# Reshaping a nanobody against a PadR-family regulator

The target, a PadR-family transcription regulator domain from Erythrobacter sp. YT30: MRKGVVELCVLALLDDGPAYGYQIAQRLALHPSLSMKESTLYLLLARLQKEGLVAVEMRASERGPKRRYFSLNADGRARLKGMASFWGEMREDVGAVIGGETS

The starting nanobody: EVQLVESGGGLVQPGGSLRLSCAASGFTFSSYTIAWFRQAPGKEREFVAESLKEGVTLYGASVVGRFTMSRDDSKNTVYLQMNSLRAEDTAVYYCAAGEFPPSEDEFEYWGQGTLVTVSS

Folding the sequences together gives this model.
């Protein structure tokens, strides 16, 4: 369950633009329940690349030498839209089960 | 002394395949990130692939889906299987190693390179 939620969040963060691993980990850490070690984040990112959802590039930033930047491609954006839509439905369904029925 | 030695380069036709090897001596691969870079004449060095400590593998956008990196820790060797080669893949290929370097310039050890030429 947590893996799918964190995947959704990582895709959403990359929708804002390319980022390197430390930046992604930092932004997730603003939300403690989503926080994860950078090493674990790299496992997720490698899986997303293998699935054809993200691209990897060494590129320079203004602050230093070339770093590993991750970016969302078109298939990744499509995955994000689908997951975000499904999350909206799941959140309501889970809420109903846990917190009782609404009508 | 610590050495990285690349091998397997050569001349190949477009659409062909090559397998590069990088053998290490003087240190054990298992605690290191091992990466492949390449540099064509007149161009900046380009990231090709890397194998992180936990067996995580990342590929550059220009080679993903065509190149596969693997490692054999018993032989202290990494491999780069290059398929569907194109003229644009022509370059000197370098093996590099470091303890989870955050950036390209923090790789501690570099090989001398092996030339790959893709030409009809």
């Amino acid at each position: 369950m947590r893996k799918g939620v964190v995947e959704l969040c990582v895709l959403a963060l990359l929708d804002d633009g390319p980022a390197y691993g430390y930046q992604i980990a930092q932004r997730l850490a603003l939300h403690p329940s989503l926080s994860m070690k950078e090493s674990t984040l790299y496992l997720l990112l490698a899986r997303l690349q293998k699935e054809g959802l993200v691209a990897v590039e060494m590129r320079a930033s203004e602050r230093g030498p070339k770093r590993r930047y991750f970016s969302l491609n078109a298939d990744g954006r499509a995955r994000l839209k689908g997951m975000a839509s499904f999350w909206g439905e799941m959140r309501e369904d889970v809420g109903a089960v846990i917190g009782g029925e609404t009508s | 002394e610590v050495q990285l030695v690349e091998s397997g380069g050569g001349l190949v036709q477009p659409g062909g395949s090559l397998r590069l090897s990088c053998a290490a001596s003087g240190f054990t691969f298992s605690s290191y990130t091992i990466a492949w870079f390449r540099q064509a004449p007149g161009k900046e060095r380009e990231f090709v692939a890397e194998s992180l400590k936990e067996g995580v593998t990342l590929y550059g956008a220009s080679v993903v889906g065509r190149f596969t990196m693997s490692r054999d820790d018993s032989k202290n060797t990494v491999y780069l299987q290059m398929n569907s080669l194109r003229a644009e893949d022509t370059a000197v290929y370098y093996c590099a190693a470091g303890e989870f370097p955050p950036s390209e310039d923090e790789f501690e050890y570099w090989g001398q390179g092996t030339l790959v030429t893709v030409s009809s």

The site spans target helices (including E38, S39, Y42, L43, A46 and Q49), strands (V56, M58, R67, R68 and F70) and loops (Y20, P65 and K66). The nanobody meets it with CDR2, CDR3 and part of its framework. Both chains are numbered sequentially, without an antibody scheme.

Every structure and binding effect here is computed, not measured. Each mutant is compared with the parent, the best design up to that point.

## 1. E54F + F107L

Q: What happens when CDR2 gains an aromatic ring and CDR3 loses one?

A: Predicted affinity falls sharply. In the parent, E54 has no steady target contact and F107 only grazes target R68. The mutant cannot be placed on the target with confidence. Such sparse contacts do not explain the loss, and either mutation could be responsible. The parent stays.

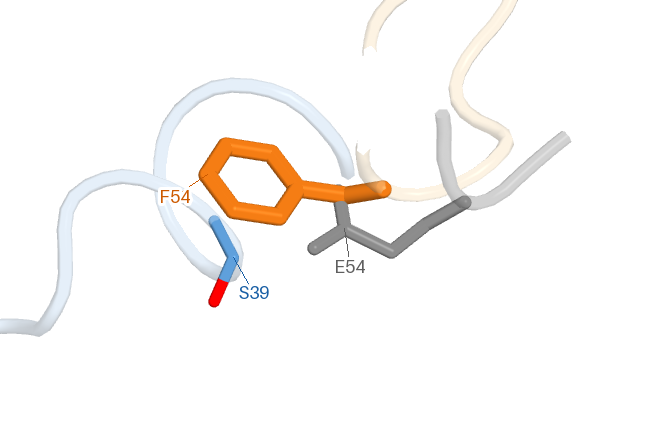
E54F near target S39, with the old side chain in gray, the new one in orange and target residues in blue. Here and below, any dashes link polar atoms that lie close in one sampled model; only those that persist from model to model count as bonds in the text.

## 2. Y59I + E104W

Q: How does the nanobody fare with isoleucine at 59 in CDR2 and tryptophan at 104 in CDR3?

A: It is more likely to bind, by the model. I59 keeps the backbone hydrogen bond to target Q49. E104 lay against target K66 and shared a backbone hydrogen bond with it, whereas W104 has no steady contact in this structure.

Elsewhere, the binder gives up some contact with target P65 and R68, while its K53 reaches target L43 and its F100 reaches target S39 and L43. This shift toward the helix may help, but neither mutation can be credited alone. Both enter the new parent.

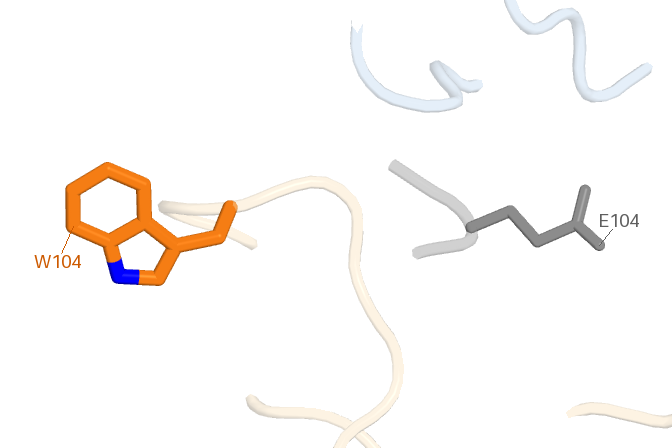
E104W, with the old binder laid onto the new pose and no target residue close enough to draw.

## 3. L58I

Q: Does it matter where the side chain branches at CDR2 position 58?

A: Yes, the predicted effect is negative. Both isomers rest against target A46, V56 and F70, and binder E50 even gains contact with target R68. The contacts therefore leave the drop unexplained, though branching nearer the backbone may fit less comfortably in this parent. Leucine is kept.

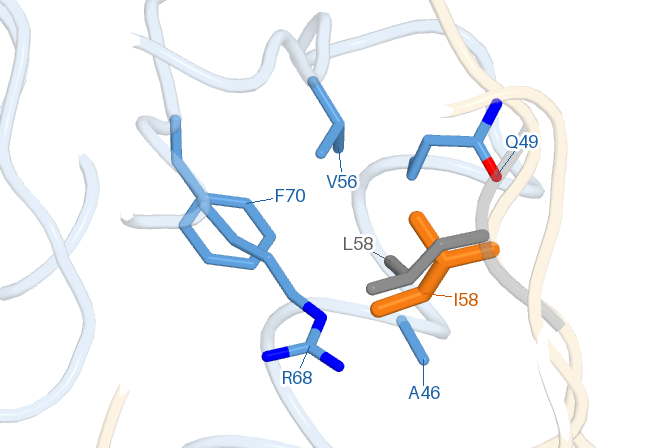
L58I among target A46, Q49, V56, R68 and F70.

## 4. L58V

Q: And valine at the same position?

A: This mutant is far less likely to bind, by the model. No reliable pose emerges. Valine is a carbon shorter than leucine and plausibly underfills the hydrophobic patch formed by target A46, V56 and F70. The parent is unchanged.

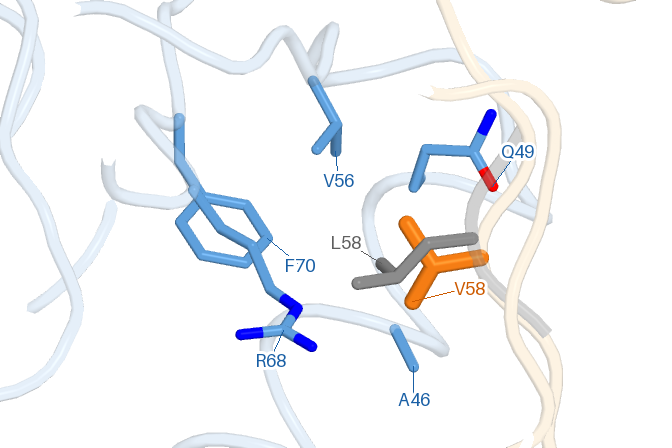
L58V beside target A46, Q49, V56, R68 and F70.

## 5. L52A

Q: What comes of trimming CDR2 residue 52 to a methyl group?

A: Predicted affinity rises substantially. Alanine still touches target Y42, as leucine did. In the framework, F47 gains contact with target V56 and R68, and E44 settles against target K66. Binder K53 and F100 leave target L43, and P102 leaves target R68.

Since this is a lone mutation, the gain belongs to it. Leucine's particular shape may have kept the surrounding surfaces from seating well. L52A is carried forward.

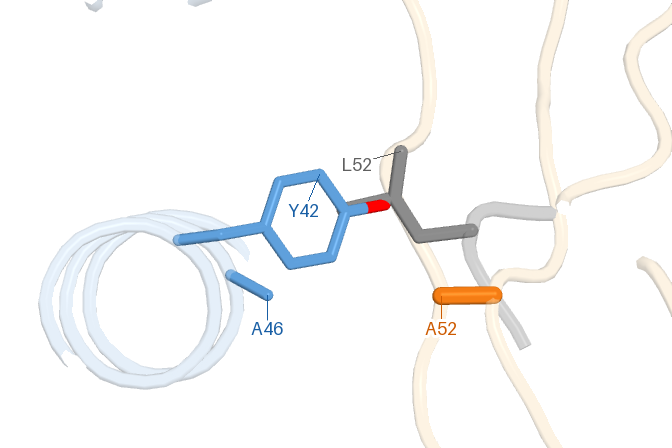
L52A next to target Y42 and A46.

## 6. A52Y + G55E

Q: What if CDR2 takes a large ring at 52 and an acid at 55?

A: Predicted affinity holds about level. Where A52 sat against target Y42, the tyrosine only brushes Y42 and L43. G55 was marginally in touch with target K50, and E55 forms no lasting salt bridge to it. Position 52 can evidently hold a large residue, at least alongside E55, so size alone does not explain the previous result. Neither mutation is adopted.

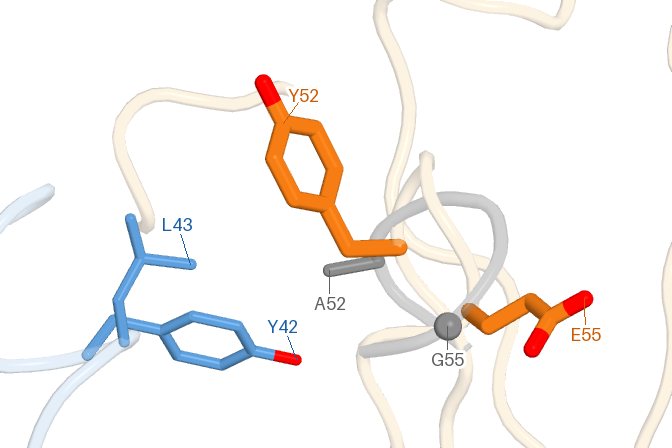
A52Y + G55E, with target Y42 and L43.

## 7. P101N

Q: How does CDR3 respond when a proline becomes asparagine?

A: The predicted effect is strongly negative. P101 lay against target S39, while N101 makes a backbone hydrogen bond to target R68 in a shifted pose. Binder P102 and S103 gain hydrogen bonds too, but framework F37 loses target M58, and E44 loses its salt bridge to target K66.

Proline restricts the backbone, so it probably holds CDR3 in a shape compatible with those framework contacts. P101 remains.

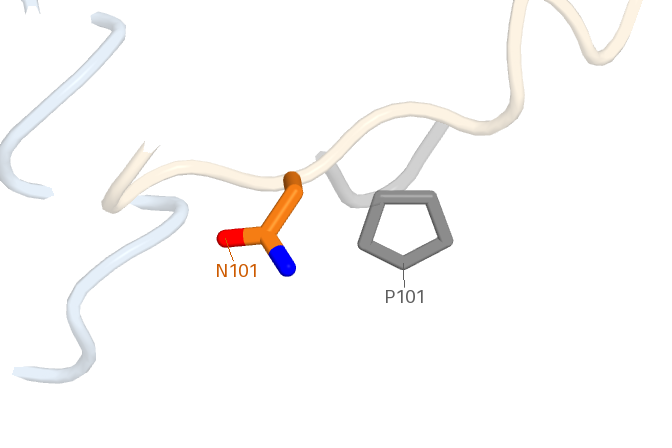
P101N, with the old binder laid onto the new pose and no target residue near enough to show.

## 8. I59Q

Q: What does a polar amide do at CDR2 position 59?

A: Predicted affinity falls steeply. Glutamine makes the same backbone hydrogen bond to target Q49 as isoleucine and tyrosine do, so the contacts offer no explanation. A more hydrophobic side chain may support the nanobody's own local structure. The parent keeps I59.

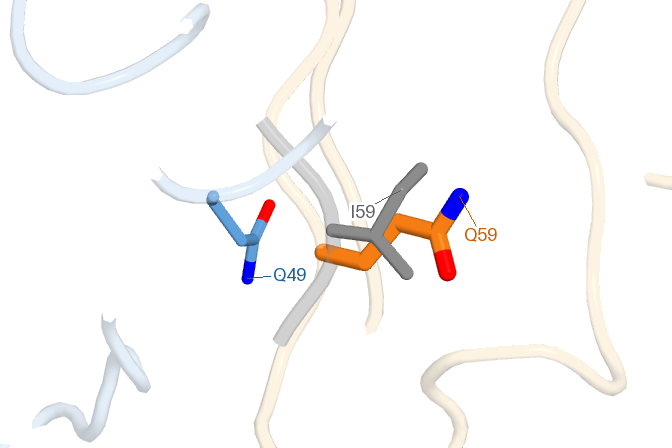
I59Q beside target Q49.

## 9. E50D + A52V + L58F + D105S

Q: What follows from changing three CDR2 residues and a CDR3 aspartate together?

A: By the model, binding becomes much less likely. D50 keeps the salt bridge to target R68, but this shorter acid loses E50's hydrogen bond and packing with target Y42. V52 also leaves Y42. S105 gives up the aspartate's contacts with target R67 and R68, including a salt bridge to the latter.

F58 spreads onto target L45, V56 and R68, yet the pose moves and the framework loses contacts with target M58 and K66. Weaker anchoring on Y42 may contribute, though no single mutation is isolated. All are discarded.

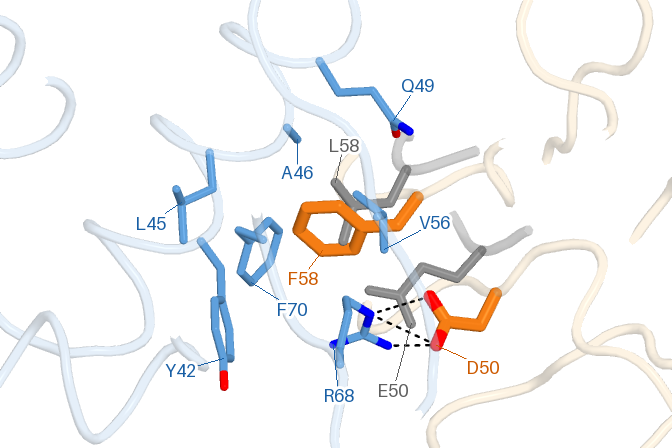
L58F and E50D, with target Y42, L45, A46, Q49, V56, R68 and F70.

## 10. T33I + I34M + K53L + L58I

Q: What is the result of changing 33 and 34 in CDR1 along with 53 and 58 in CDR2?

A: Predicted affinity rises. I33 adds a nonpolar contact with target Y42, which threonine did not steadily touch. Position 34 stays out of contact, and L53, like the lysine, only skims target L43. I58 keeps target Y42, A46 and F70 while trading Q49 for V56. Binder D105 gains a salt bridge to target R67, as it and W104 lose hydrogen bonds to target R68.

Extra cover for the Y42 ring is a plausible benefit. L58I was unfavorable alone in an earlier parent, so here it is either suited to its new surroundings or outweighed by its companions. All four pass into the new parent.

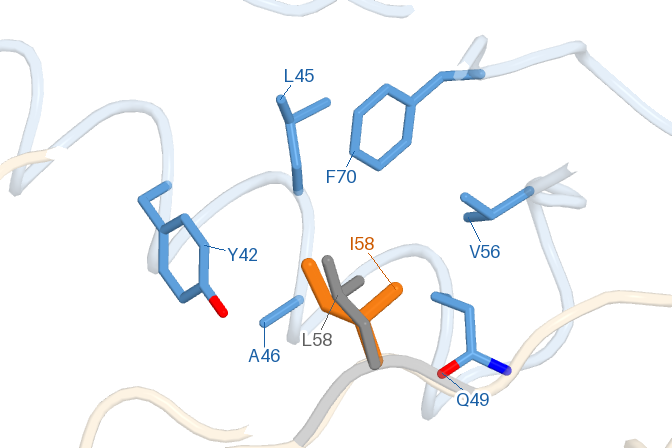
L58I among target Y42, L45, A46, Q49, V56 and F70.

## 11. I58L + D105L

Q: What if leucine returns to 58 and also replaces the CDR3 aspartate at 105?

A: The predicted effect is large and negative. L58 recovers its earlier contacts, touching target Q49 in place of V56. L105 loses the salt bridge to target R67 and hardly meets R67 or R68. A bulky hydrophobic group may be ill suited to these charged neighbors, although the reversal at 58 could share the cost. The parent stands.

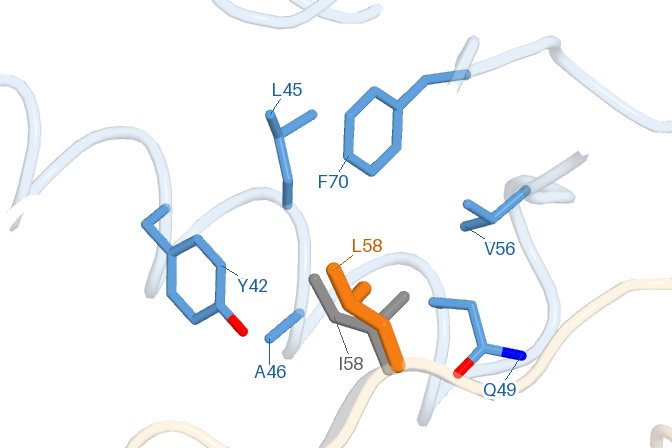
I58L, with target Y42, L45, A46, Q49, V56 and F70.

## 12. P102A + W104V

Q: How do two smaller side chains in CDR3 affect the design?

A: They make it far less likely to bind, by the model. In the current parent, W104 is well embedded: it lies against target G21, Y22, E38, L41, Y42 and L45 and hydrogen bonds to E38. Binder P102 also rests on target E38 and Y42.

In the mutant's shifted pose, V104 sits by target M58 and K66, and A102 scarcely touches the target. Valine has neither the broad surface nor the ring NH of tryptophan, a likely cost, though the lost proline may matter too. Neither mutation is kept.

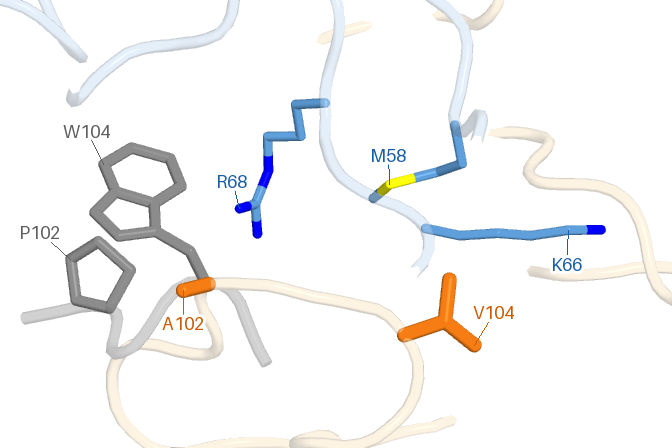
W104V + P102A, with the old binder laid onto the new pose, near target M58, K66 and R68.

## 13. F100Y + P101S

Q: What happens when neighboring CDR3 positions each acquire a hydroxyl?

A: Predicted affinity falls a long way. The parent's F100 covers target S39 and Y42, with P101 also on S39, but the mutant has no dependable pose. As with P101N, losing proline may loosen the loop. The tyrosine's own effect cannot be separated, and the parent is retained.

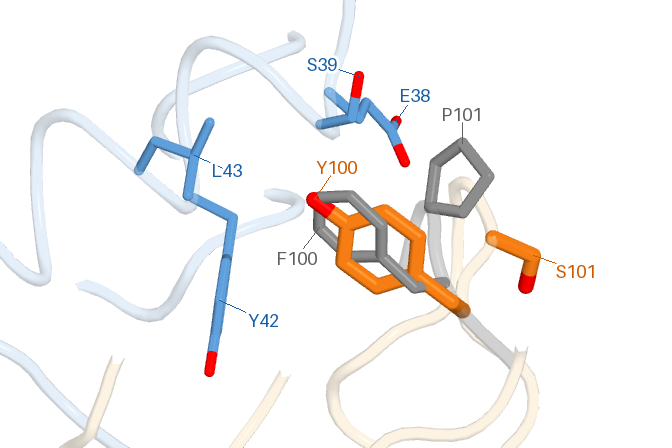
F100Y + P101S, with target E38, S39, Y42 and L43.

## 14. I33V + S51N + V56I + I58H

Q: Where do one CDR1 mutation and three CDR2 mutations lead?

A: To a strongly negative predicted effect. The model finds no convincing placement. In the parent, I33 touches target Y42, S51 barely reaches it, and binder V56 rests on target L43. Shortening I33 could uncover Y42, and a polar histidine at 58 seems a poor match for target A46, V56 and F70. These are untested individually, and the set is dropped.

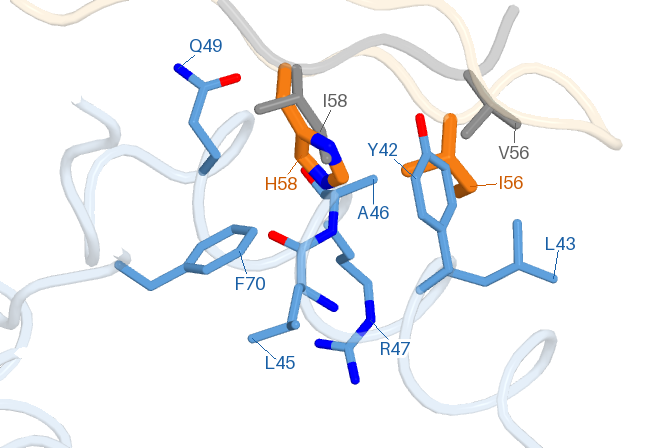
I58H and V56I, with the mutant laid onto the parent's pose, near target Y42, L43, L45, A46, R47, Q49 and F70.

## 15. T57F

Q: What does phenylalanine do at CDR2 position 57?

A: The predicted effect is roughly neutral. Threonine and phenylalanine both make only glancing contact with target A46 and Q49, suggesting that this side chain points largely away from the interface. Binder W104 picks up target Y20 without evident benefit. T57 stays.

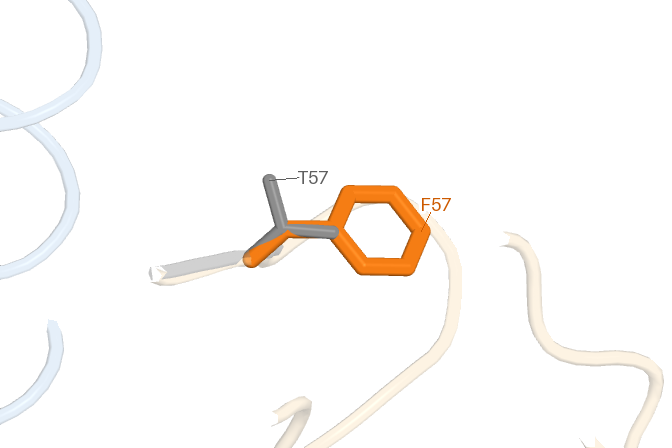
T57F, with no target residue close enough to draw.

## 16. A52G + V56I + I58V + E106D

Q: How does the design take four conservative substitutions across CDR2 and CDR3?

A: Its predicted affinity falls heavily. No trustworthy pose is found. G52 removes the methyl that met target Y42, I56 enlarges the residue facing target L43, and D106 shortens one that hardly reached target P65. Valine at 58 is a natural suspect, since it was very unfavorable alone, but the others may contribute. The parent carries on.

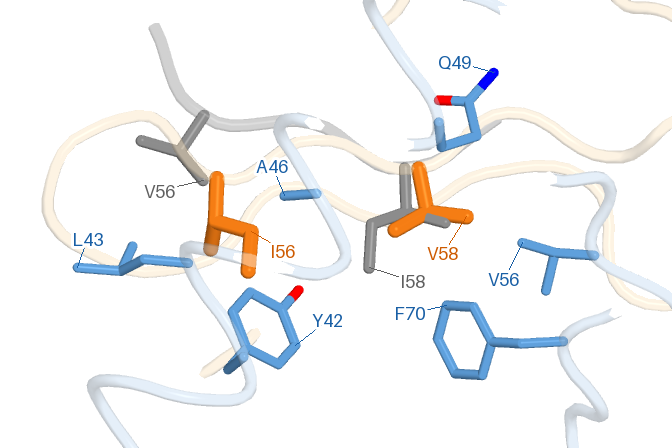
I58V and V56I, with the mutant laid onto the parent's pose, near target Y42, L43, A46, Q49, V56 and F70.

## 17. D105G

Q: What happens when CDR3 position 105 has no side chain?

A: The mutant is about as likely to bind as its parent, by the model. The salt bridge to target R67 disappears, and G105 makes a backbone hydrogen bond to target R68. The charge is thus dispensable here, so its loss alone is unlikely to explain the mutants containing D105S or D105L. The parent keeps D105.

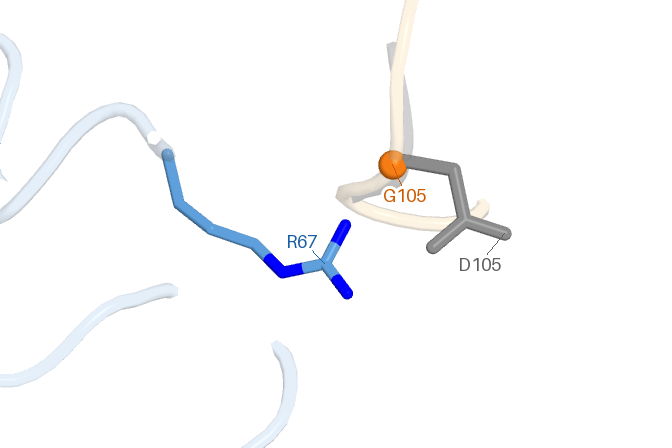
D105G beside target R67.

## The resulting design

The best design overall is mutant 10, carrying T33I + I34M + L52A + K53L + L58I + Y59I + E104W. It has a confidently modelled interface and is predicted to be far more likely to bind than the start.

Its sequence: EVQLVESGGGLVQPGGSLRLSCAASGFTFSSYIMAWFRQAPGKEREFVAESALEGVTIIGASVVGRFTMSRDDSKNTVYLQMNSLRAEDTAVYYCAAGEFPPSWDEFEYWGQGTLVTVSS

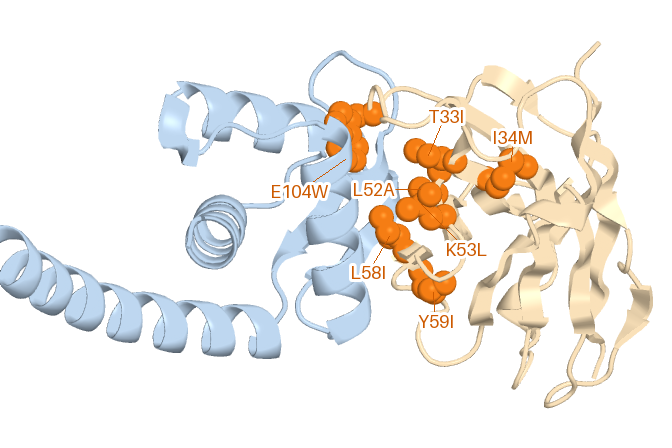
The whole final complex, with the target in pale blue, the binder in pale orange and side chains that differ from the start as orange spheres.

## What the target wants

The predictions favor surrounding target Y42 with nonpolar surface from binder I33, A52, I58, F100, P102 and W104. Binder E50 hydrogen bonds to that tyrosine and pairs with target R68. In CDR3, they favor proline at 101 and the P102 and W104 pair, with the tryptophan nestled between target Y22, E38, L41 and L45.

Position 58 suits leucine or isoleucine against target A46, V56 and F70, with the choice possibly depending on its neighbors. Alanine is preferred to leucine at 52, and isoleucine to glutamine at 59. The framework completes the modelled interface: F37 and F47 cover target M58, E44 pairs with target K66, and A61 bonds to the backbone of target V56. Position 57 tolerates phenylalanine, and 105 tolerates glycine.

The predictions argue against valine at 58, replacing P101, shrinking 102 and 104 together, and changes that pull the framework off target M58 and K66, even when new contacts appear elsewhere.